# Antibody mutations at the surface of KhpA

KhpA is a small bacterial RNA-binding protein. The site considered here spanned its helices, its strands and nearby loops, mixing exposed hydrophobic side chains with lysines, arginines and glutamates. The binder was an antibody Fv, made of heavy-chain (HC) and light-chain (LC) variable domains.

Target sequence: MTQTVQATLEKLVKALVEHPEEVVITPIEGDGTVVFEVQVNPEDSGKIIGKKGRTINALRTIIRSSANTGTKKVIMELVG

Starting Fv: VH: QVQLQQWGAGLLKPSETLSLTCAVYGGSSTKYKISWIRQPPGKGLEWIGEIYTYGYATYNPSLKSRVTMSVDTSKNQFSLKVSSVTAADTAVYFCARISFSPEPSFVWGKGTTVTVSS VL: QSVLTQPPSASGTPGQRVSISCSGSSSNIGGTDVWWYQQLPGTAPKLLIFYDDLRPSGVPDRFSGSKSGTSASLAISGLRSEDEADYYCAARDGDVGGWVFGTGTKVTVL

Modelled complex:
Amino acid sequence: MTQTVQATLEKLVKALVEHPEEVVITPIEGDGTVVFEVQVNPEDSGKIIGKKGRTINALRTIIRSSANTGTKKVIMELVG
Amino acid sequence: QVQLQQWGAGLLKPSETLSLTCAVYGGSSTKYKISWIRQPPGKGLEWIGEIYTYGYATYNPSLKSRVTMSVDTSKNQFSLKVSSVTAADTAVYFCARISFSPEPSFVWGKGTTVTVSS
Amino acid sequence: QSVLTQPPSASGTPGQRVSISCSGSSSNIGGTDVWWYQQLPGTAPKLLIFYDDLRPSGVPDRFSGSKSGTSASLAISGLRSEDEADYYCAARDGDVGGWVFGTGTKVTVL
């Protein structure tokens, strides 16, 4: 589940940015959660966030939907 | 453990510029974001904006024309400026940091009381 | 600014269950996650619930959150005198591009 969701998120993020080789996604397993910390080139932050956060919210929705096979909630967080 | 300390001028006259600082102590991360939130006396919370350590900032549209946030990464200090203040800007101003690594951490500063005189 | 609507007050006796509603719209609760904060008098808010129903470490499980459609609810079971505080819901809002907060609910322990 975590590896599949991570691969999906990575593919989506890389498709949105100008510097896909700088994309780093780090999974952090917790009690009842998996957090995916996303790092991108600073010039690409606006492409991930989007106007009024529309893009990052869409990514969160997709990732939450793709993780519905387990009991853990999946969280995406852009860190840099 | 992450701690936030806040300071800045607490008493202003109308038309002056509010200037507040939030310093981040502890934690190992060099990439994160800080949110600024305010609370007028006896009222609820209003989000002002948020800024990442690399300078990307998002503002509440209702305040964007008067608000500037900035960061000095060498000091881990975040600044908030609100220009042309009026009595409506009287509030307690908070900074807050939300992080999930290495484990979830949700820290608010203790707040800075700002009063704009009439 | 968009605002999430909460009842202005709620009350209970020690040991009872108190629920606080939070009403929003498709631009916030309906499309994002709900967070809940407790604010004791004279202090900064403290996070009780994030991502609709998750509790941070140190928050007792008598606090629980739920969400349905464009509305959310915080439940406090086993009410204690130290729960007397203001409670705020929050969510990101697509029109604001950031956080919007509820109007706040004062909980009184009788």

All structures and binding outcomes here were predicted by computation, and none came from an assay. Numbering is sequential along each chain and follows no antibody scheme. Binder residues carry HC or LC, while unprefixed residues belong to KhpA.

In the starting model, CDR-H2 lay against P42, S45, G46, I49 and the target's C-terminal end, and CDR-H3 rested on the strands. The light chain faced the basic residues K52, R60, R64 and K73.

## 1. HC Y56L

HC Y56L, in CDR-H2, was predicted to diminish binding, so the starting design remained the running best. The tyrosine had lain against G46 and I49, whereas leucine touched S45 and I49 and left G46. A helical glycine exposes a flat stretch of backbone, which a ring probably covered better than a branched side chain could.

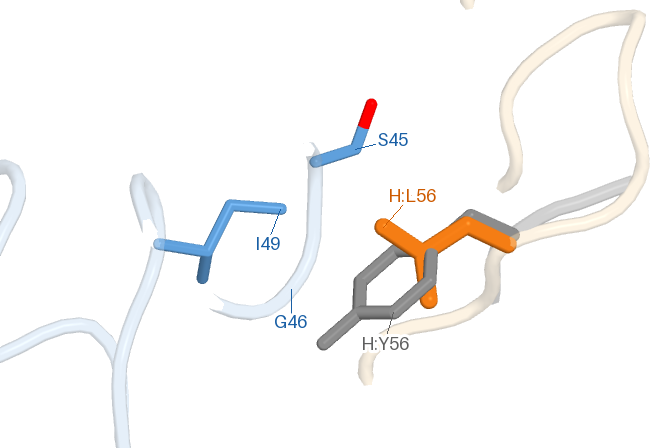
HC Y56L beside S45, G46 and I49, with the old side chain in gray, the new one in orange and target residues in blue. Throughout, dashed lines are the polar contacts of just the one model drawn; the text counts only contacts that most of the models share.

## 2. LC G97D

With LC G97D in CDR-L3, the Fv was far less likely to bind, by the model, and the mutation was dropped. The glycine had only grazed K52. An aspartate near a lysine might seem attractive, but the mutant could not be placed reliably on the target, so no contacts were available to explain the result. The loop may have needed glycine's small size or backbone freedom.

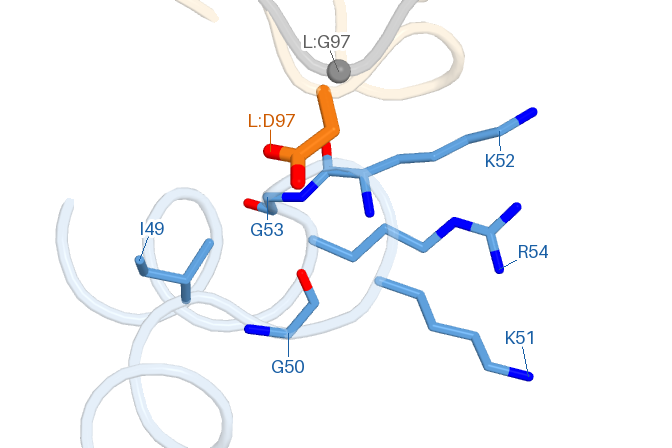
LC G97D, superimposed on the earlier design's pose, with target residues I49 through R54.

## 3. LC R92W

LC R92W, also in CDR-L3, was predicted to boost binding greatly, and this mutant became the running best. The arginine had held its positive charge close to R60. Tryptophan instead settled against K52 and G53 and hydrogen-bonded to the K52 backbone. The gain probably came from both relieving repulsion and fitting a broad ring against the target loop.

Elsewhere, LC Y51 gained a hydrogen bond to R60, LC T32 met N57 and HC K31 met V79, while HC Y52 drew away from I49 and HC F100 from I75.

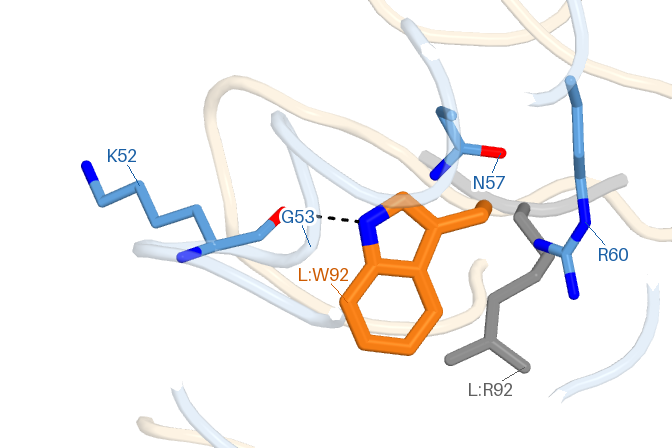
LC R92W with target residues K52, G53, N57 and R60.

## 4. HC Y56I

Predicted binding was much weaker with HC Y56I, and the tyrosine stayed. In the running best its ring spanned S45, G46 and I49, but isoleucine reached only S45. Neighboring HC Y54 also lost its hydrogen bond to S45. Isoleucine branches close to the backbone and seemed even less able than leucine to cover this face of the helix.

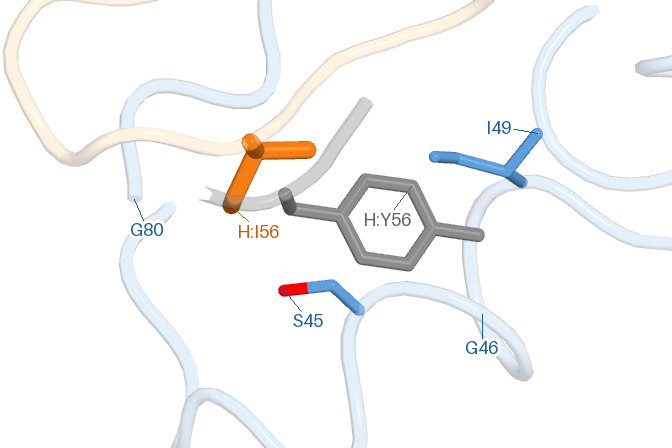
HC Y56I with target residues S45, G46, I49 and G80.

## 5. LC D52N

LC D52N, in CDR-L2, was computed to be favorable and was carried into the running best. Aspartate and asparagine both made only glancing contact with K73, so the contacts did not explain the gain. One possibility is that a neutral amide cost less to shield from water than a carboxylate without a firm partner.

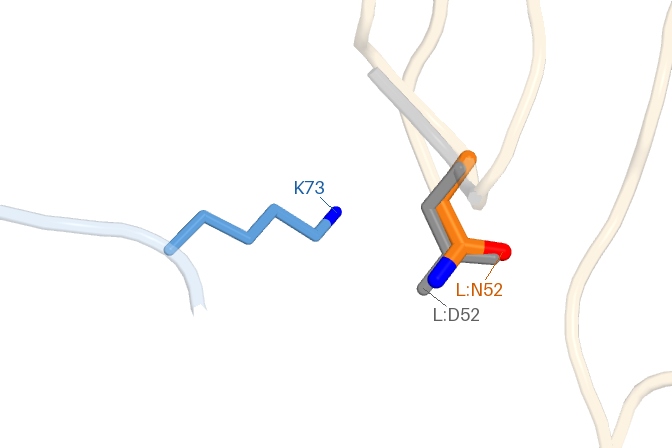
LC D52N near target residue K73.

## 6. HC Y54N and LC W92F

Together, HC Y54N and LC W92F left predicted binding about the same, and neither was kept. In CDR-H2, asparagine preserved the hydrogen bond to S45 and the contacts with P42 and G80, though it no longer packed against S45. In CDR-L3, phenylalanine still covered K52 and G53 but could not donate tryptophan's hydrogen bond.

HC K31 also reached Q39, the HC S101 backbone bonded to E37, and LC T32 left N57. The result suggested that the ring at LC 92 mattered more than its hydrogen bond, although the mutations could have offset each other.

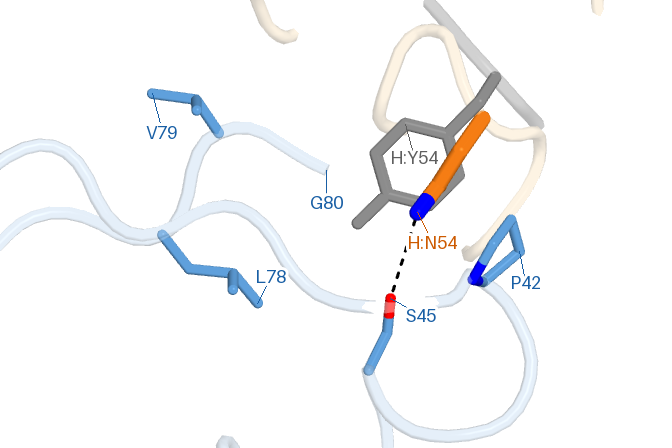
HC Y54N with target residues P42, S45 and L78 through G80.

## 7. HC T58I and LC G94L

The mutant carrying HC T58I and LC G94L was predicted to bind better, and both mutations entered the running best. In CDR-H2, threonine had scarcely reached I49, whereas isoleucine made a hydrophobic contact with it. In CDR-L3, leucine kept glycine's backbone hydrogen bond to R54 and added side-chain contact with R54 and N57. Even arginine offers such a surface, along its aliphatic stem. Either addition could have helped, and neither was tested alone.

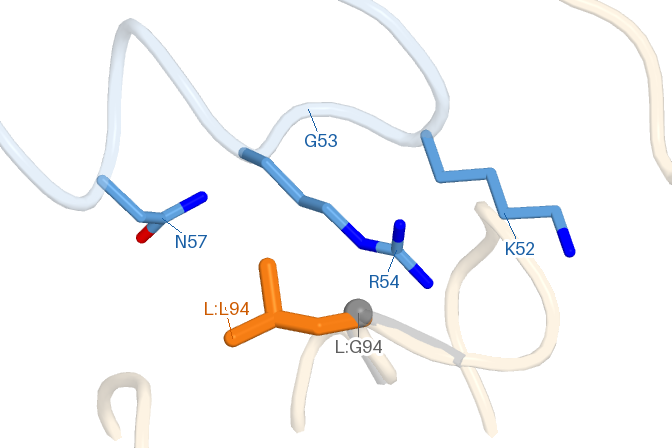
LC G94L with target residues K52, G53, R54 and N57.

## 8. HC Y54N and HC Y56W

Pairing HC Y54N with HC Y56W was computed to be roughly neutral, so the running best stood. Tryptophan covered S45, G46 and I49 just as tyrosine had, consistent with a preference for an aromatic face at HC 56. Asparagine stayed against P42 and G80 but this time lost S45 altogether, hydrogen bond included. That bond appeared dispensable, at least alongside the larger ring.

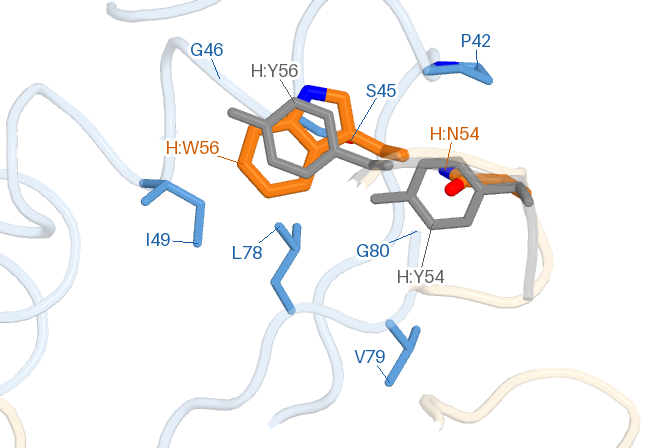
HC Y54N and HC Y56W with target residues P42, S45, G46, I49 and L78 through G80.

## 9. LC D95W

LC D95W, in CDR-L3, made little difference to predicted binding and was not adopted. The backbone hydrogen bond to K52 survived, but the aspartate's salt bridge with R54 was lost. Across the interface, HC T53 and HC Y54 gained hydrogen bonds to the G80 backbone. These may have compensated, or the salt bridge may have contributed little to begin with.

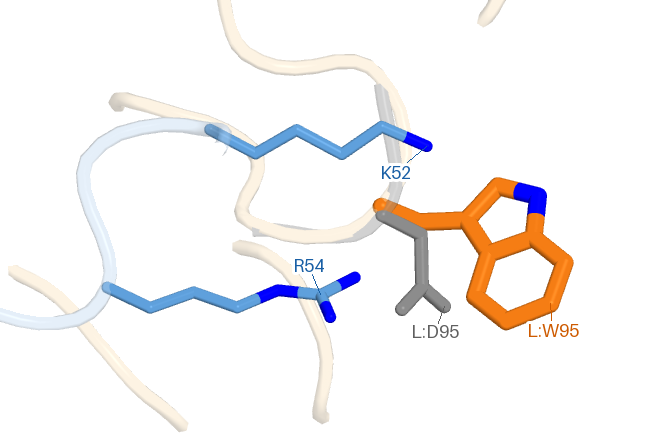
LC D95W beside target residues K52 and R54.

## 10. HC F100Y

The CDR-H3 mutant HC F100Y was about as likely to bind as the running best, by the model, and phenylalanine was retained. Both rings rested on V35 and E77 in the strands, and the new hydroxyl added a hydrogen bond to E77. That bond probably did little more than replace those both groups would otherwise have made with water.

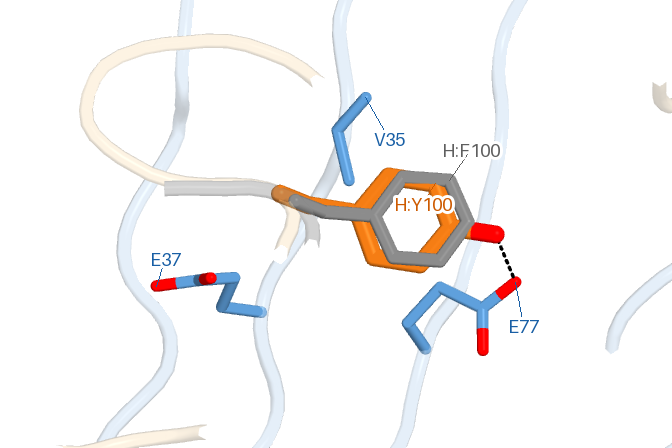
HC F100Y with target residues V35, E37 and E77.

## 11. LC D33G

LC D33G, in CDR-L1, was computed to be unfavorable and was set aside. The aspartate had formed a salt bridge with R64, and glycine made no lasting contact with the target. This charge pair therefore seemed to contribute, although the extra flexibility of glycine may also have carried a cost.

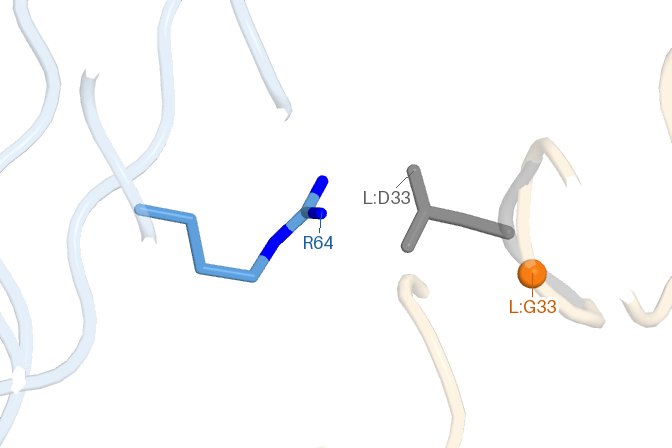
LC D33G opposite target residue R64.

## 12. HC Y56M and LC T32R

With HC Y56M and LC T32R, the Fv was predicted to bind far worse, and both mutations were discarded. Methionine touched S45 and I49 but, like leucine, missed G46. In CDR-L1, arginine kept threonine's contact with N57 and added a hydrogen bond to it, yet brought a positive charge near R60.

LC Y51 lost its bond to R60 and LC W92 slipped off G53, while HC K31 gained packing and a hydrogen bond with Q39. Poorer coverage of the helix and charge repulsion were both plausible causes, but their shares could not be separated.

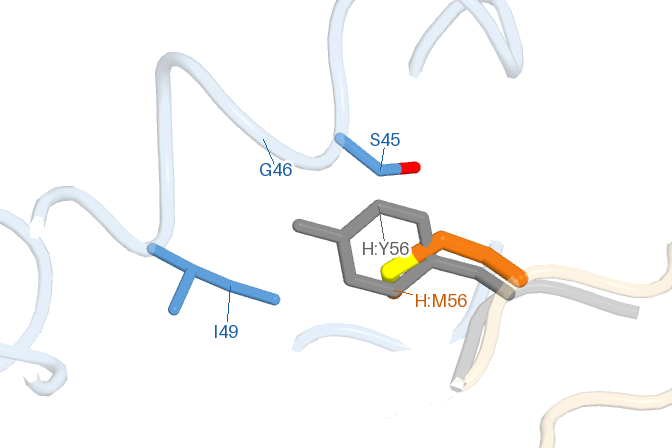
HC Y56M with target residues S45, G46 and I49.

## 13. HC Y56T and HC F100K

Combining HC Y56T and HC F100K was predicted to diminish binding sharply, leaving the running best unchanged. Threonine hydrogen-bonded to S45 but gave up the ring's packing along the helix. Lysine kept V35 and lost E77, forming no salt bridge despite the opposite charges.

HC K31, HC Y52 and HC T53 picked up contacts with G80, but HC Y54 lost its bond to S45, and LC Y51 lost its bond to R60 and its packing against E77. Removing either ring could have driven the decline.

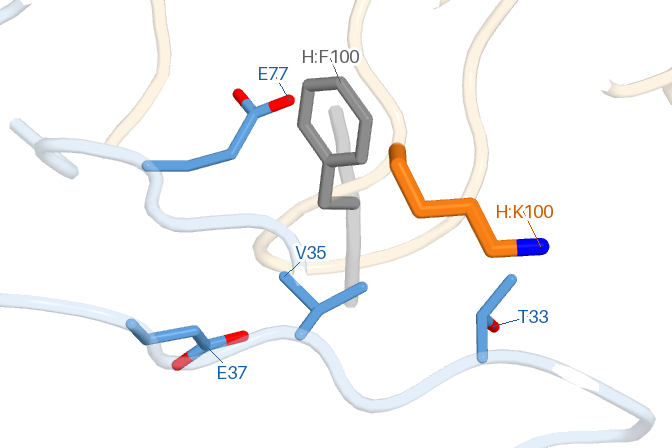
HC F100K with target residues T33, V35, E37 and E77.

## 14. LC D53W and LC L54N

Predicted binding was essentially unchanged by LC D53W with LC L54N, and this CDR-L2 pair was not carried forward. Tryptophan lay against K73 in place of the aspartate's salt bridge. Asparagine exchanged leucine's contacts with T33, K73 and I75 for a hydrogen bond to T33.

Nearby, LC F50 met I75, and LC Y51 traded its backbone hydrogen bond to K73 for a bond to the M76 backbone. This part of the strands seemed to accept alternative sets of contacts.

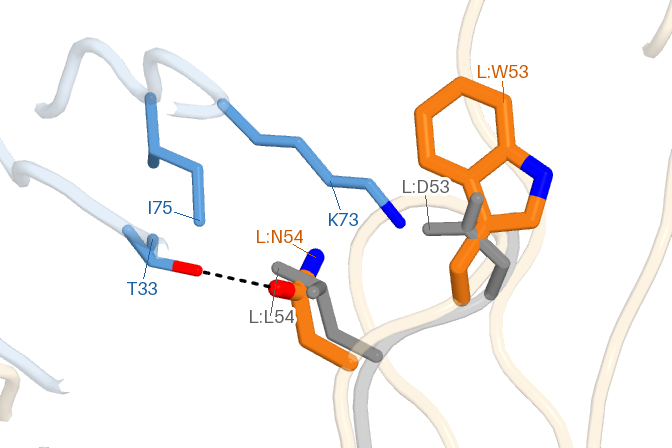
LC D53W and LC L54N with target residues T33, K73 and I75.

## 15. LC G97W

LC G97W was computed to be strongly unfavorable, so glycine stayed. Where glycine had just brushed K52, tryptophan pressed against K51 and K52, and the LC G31 backbone gained a hydrogen bond to N57. However, LC W92 lost G53 and LC Y51 lost its backbone bond to K73. Since side chains as different as aspartate and tryptophan both fared badly, the position probably had little room or needed a conformation suited to glycine.

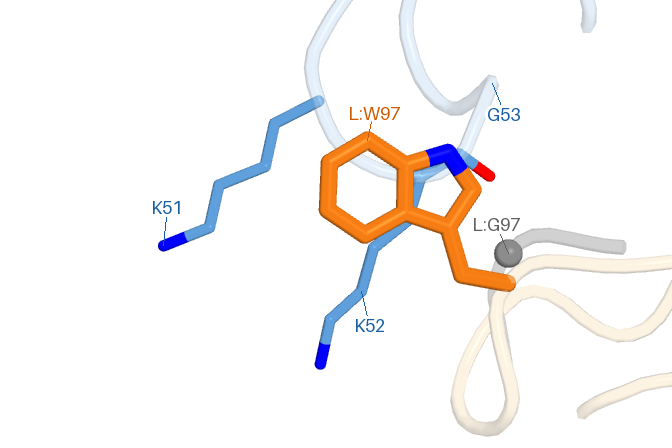
LC G97W beside target residues K51, K52 and G53.

## 16. HC I58F and LC D33G

HC I58F with LC D33G made the Fv less likely to bind, by the model, and neither was kept. Phenylalanine extended isoleucine's contact with I49 to K52 and G53, while glycine again removed the salt bridge with R64. HC Y54 shifted from P42 toward L78 and V79, losing its hydrogen bond to S45, and HC Y56 also left S45. LC D33G alone had already weakened predicted binding, so it could have accounted for the loss, which the larger ring did not make up.

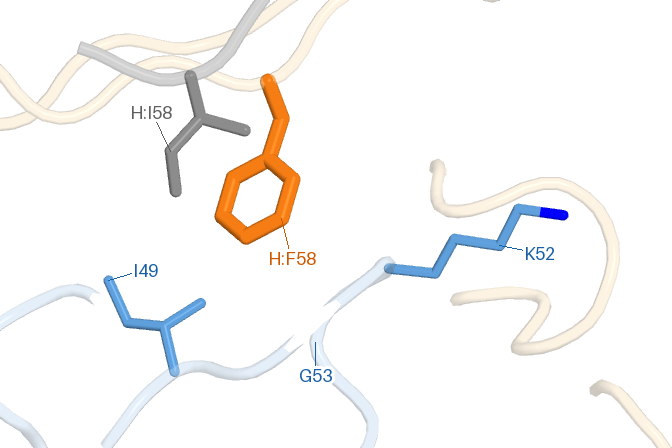
HC I58F with target residues I49, K52 and G53.

## The final design

The overall best was mutant 7, which carried HC T58I, LC D52N, LC R92W and LC G94L. It was predicted to bind far better than the start, and its interface was modelled with confidence.

Final Fv: VH: QVQLQQWGAGLLKPSETLSLTCAVYGGSSTKYKISWIRQPPGKGLEWIGEIYTYGYAIYNPSLKSRVTMSVDTSKNQFSLKVSSVTAADTAVYFCARISFSPEPSFVWGKGTTVTVSS VL: QSVLTQPPSASGTPGQRVSISCSGSSSNIGGTDVWWYQQLPGTAPKLLIFYNDLRPSGVPDRFSGSKSGTSASLAISGLRSEDEADYYCAAWDLDVGGWVFGTGTKVTVL

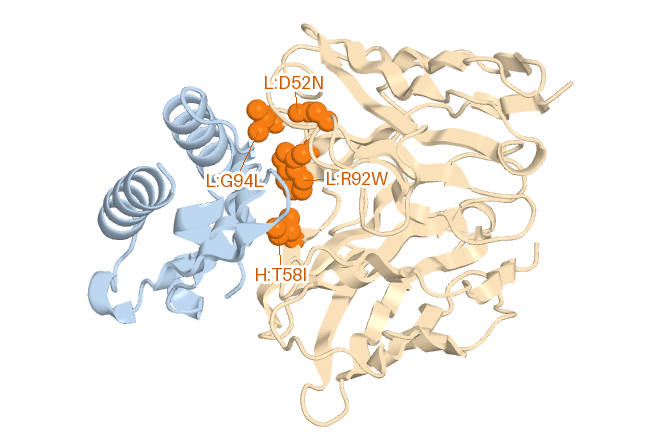
The final complex, with KhpA in pale blue, the Fv in pale orange and side chains that differ from the start as orange spheres.

## What KhpA wants from a binder

The predictions favored aromatic rings over the target's exposed glycines. At LC 92, tryptophan against K52 and G53 gave the largest gain, and phenylalanine was tolerated in a double mutant. At HC 56, tyrosine covered S45, G46 and I49, with tryptophan likewise tolerated in combination.

Around these, the model favored isoleucine at HC 58 and leucine at LC 94, taken as a pair, along with aspartate at LC 33 opposite R64 and asparagine over aspartate at LC 52. Either phenylalanine or tyrosine served at HC 100 against V35 and E77. HC 54, LC 53, LC 54 and LC 95 appeared more permissive in the mutants tried.

The predictions argued against nonaromatic side chains at HC 56, replacing glycine at LC 97, giving up the R64 salt bridge and placing positive charge near R60. Extra contacts alone did not ensure stronger predicted binding, especially when they displaced those already in place.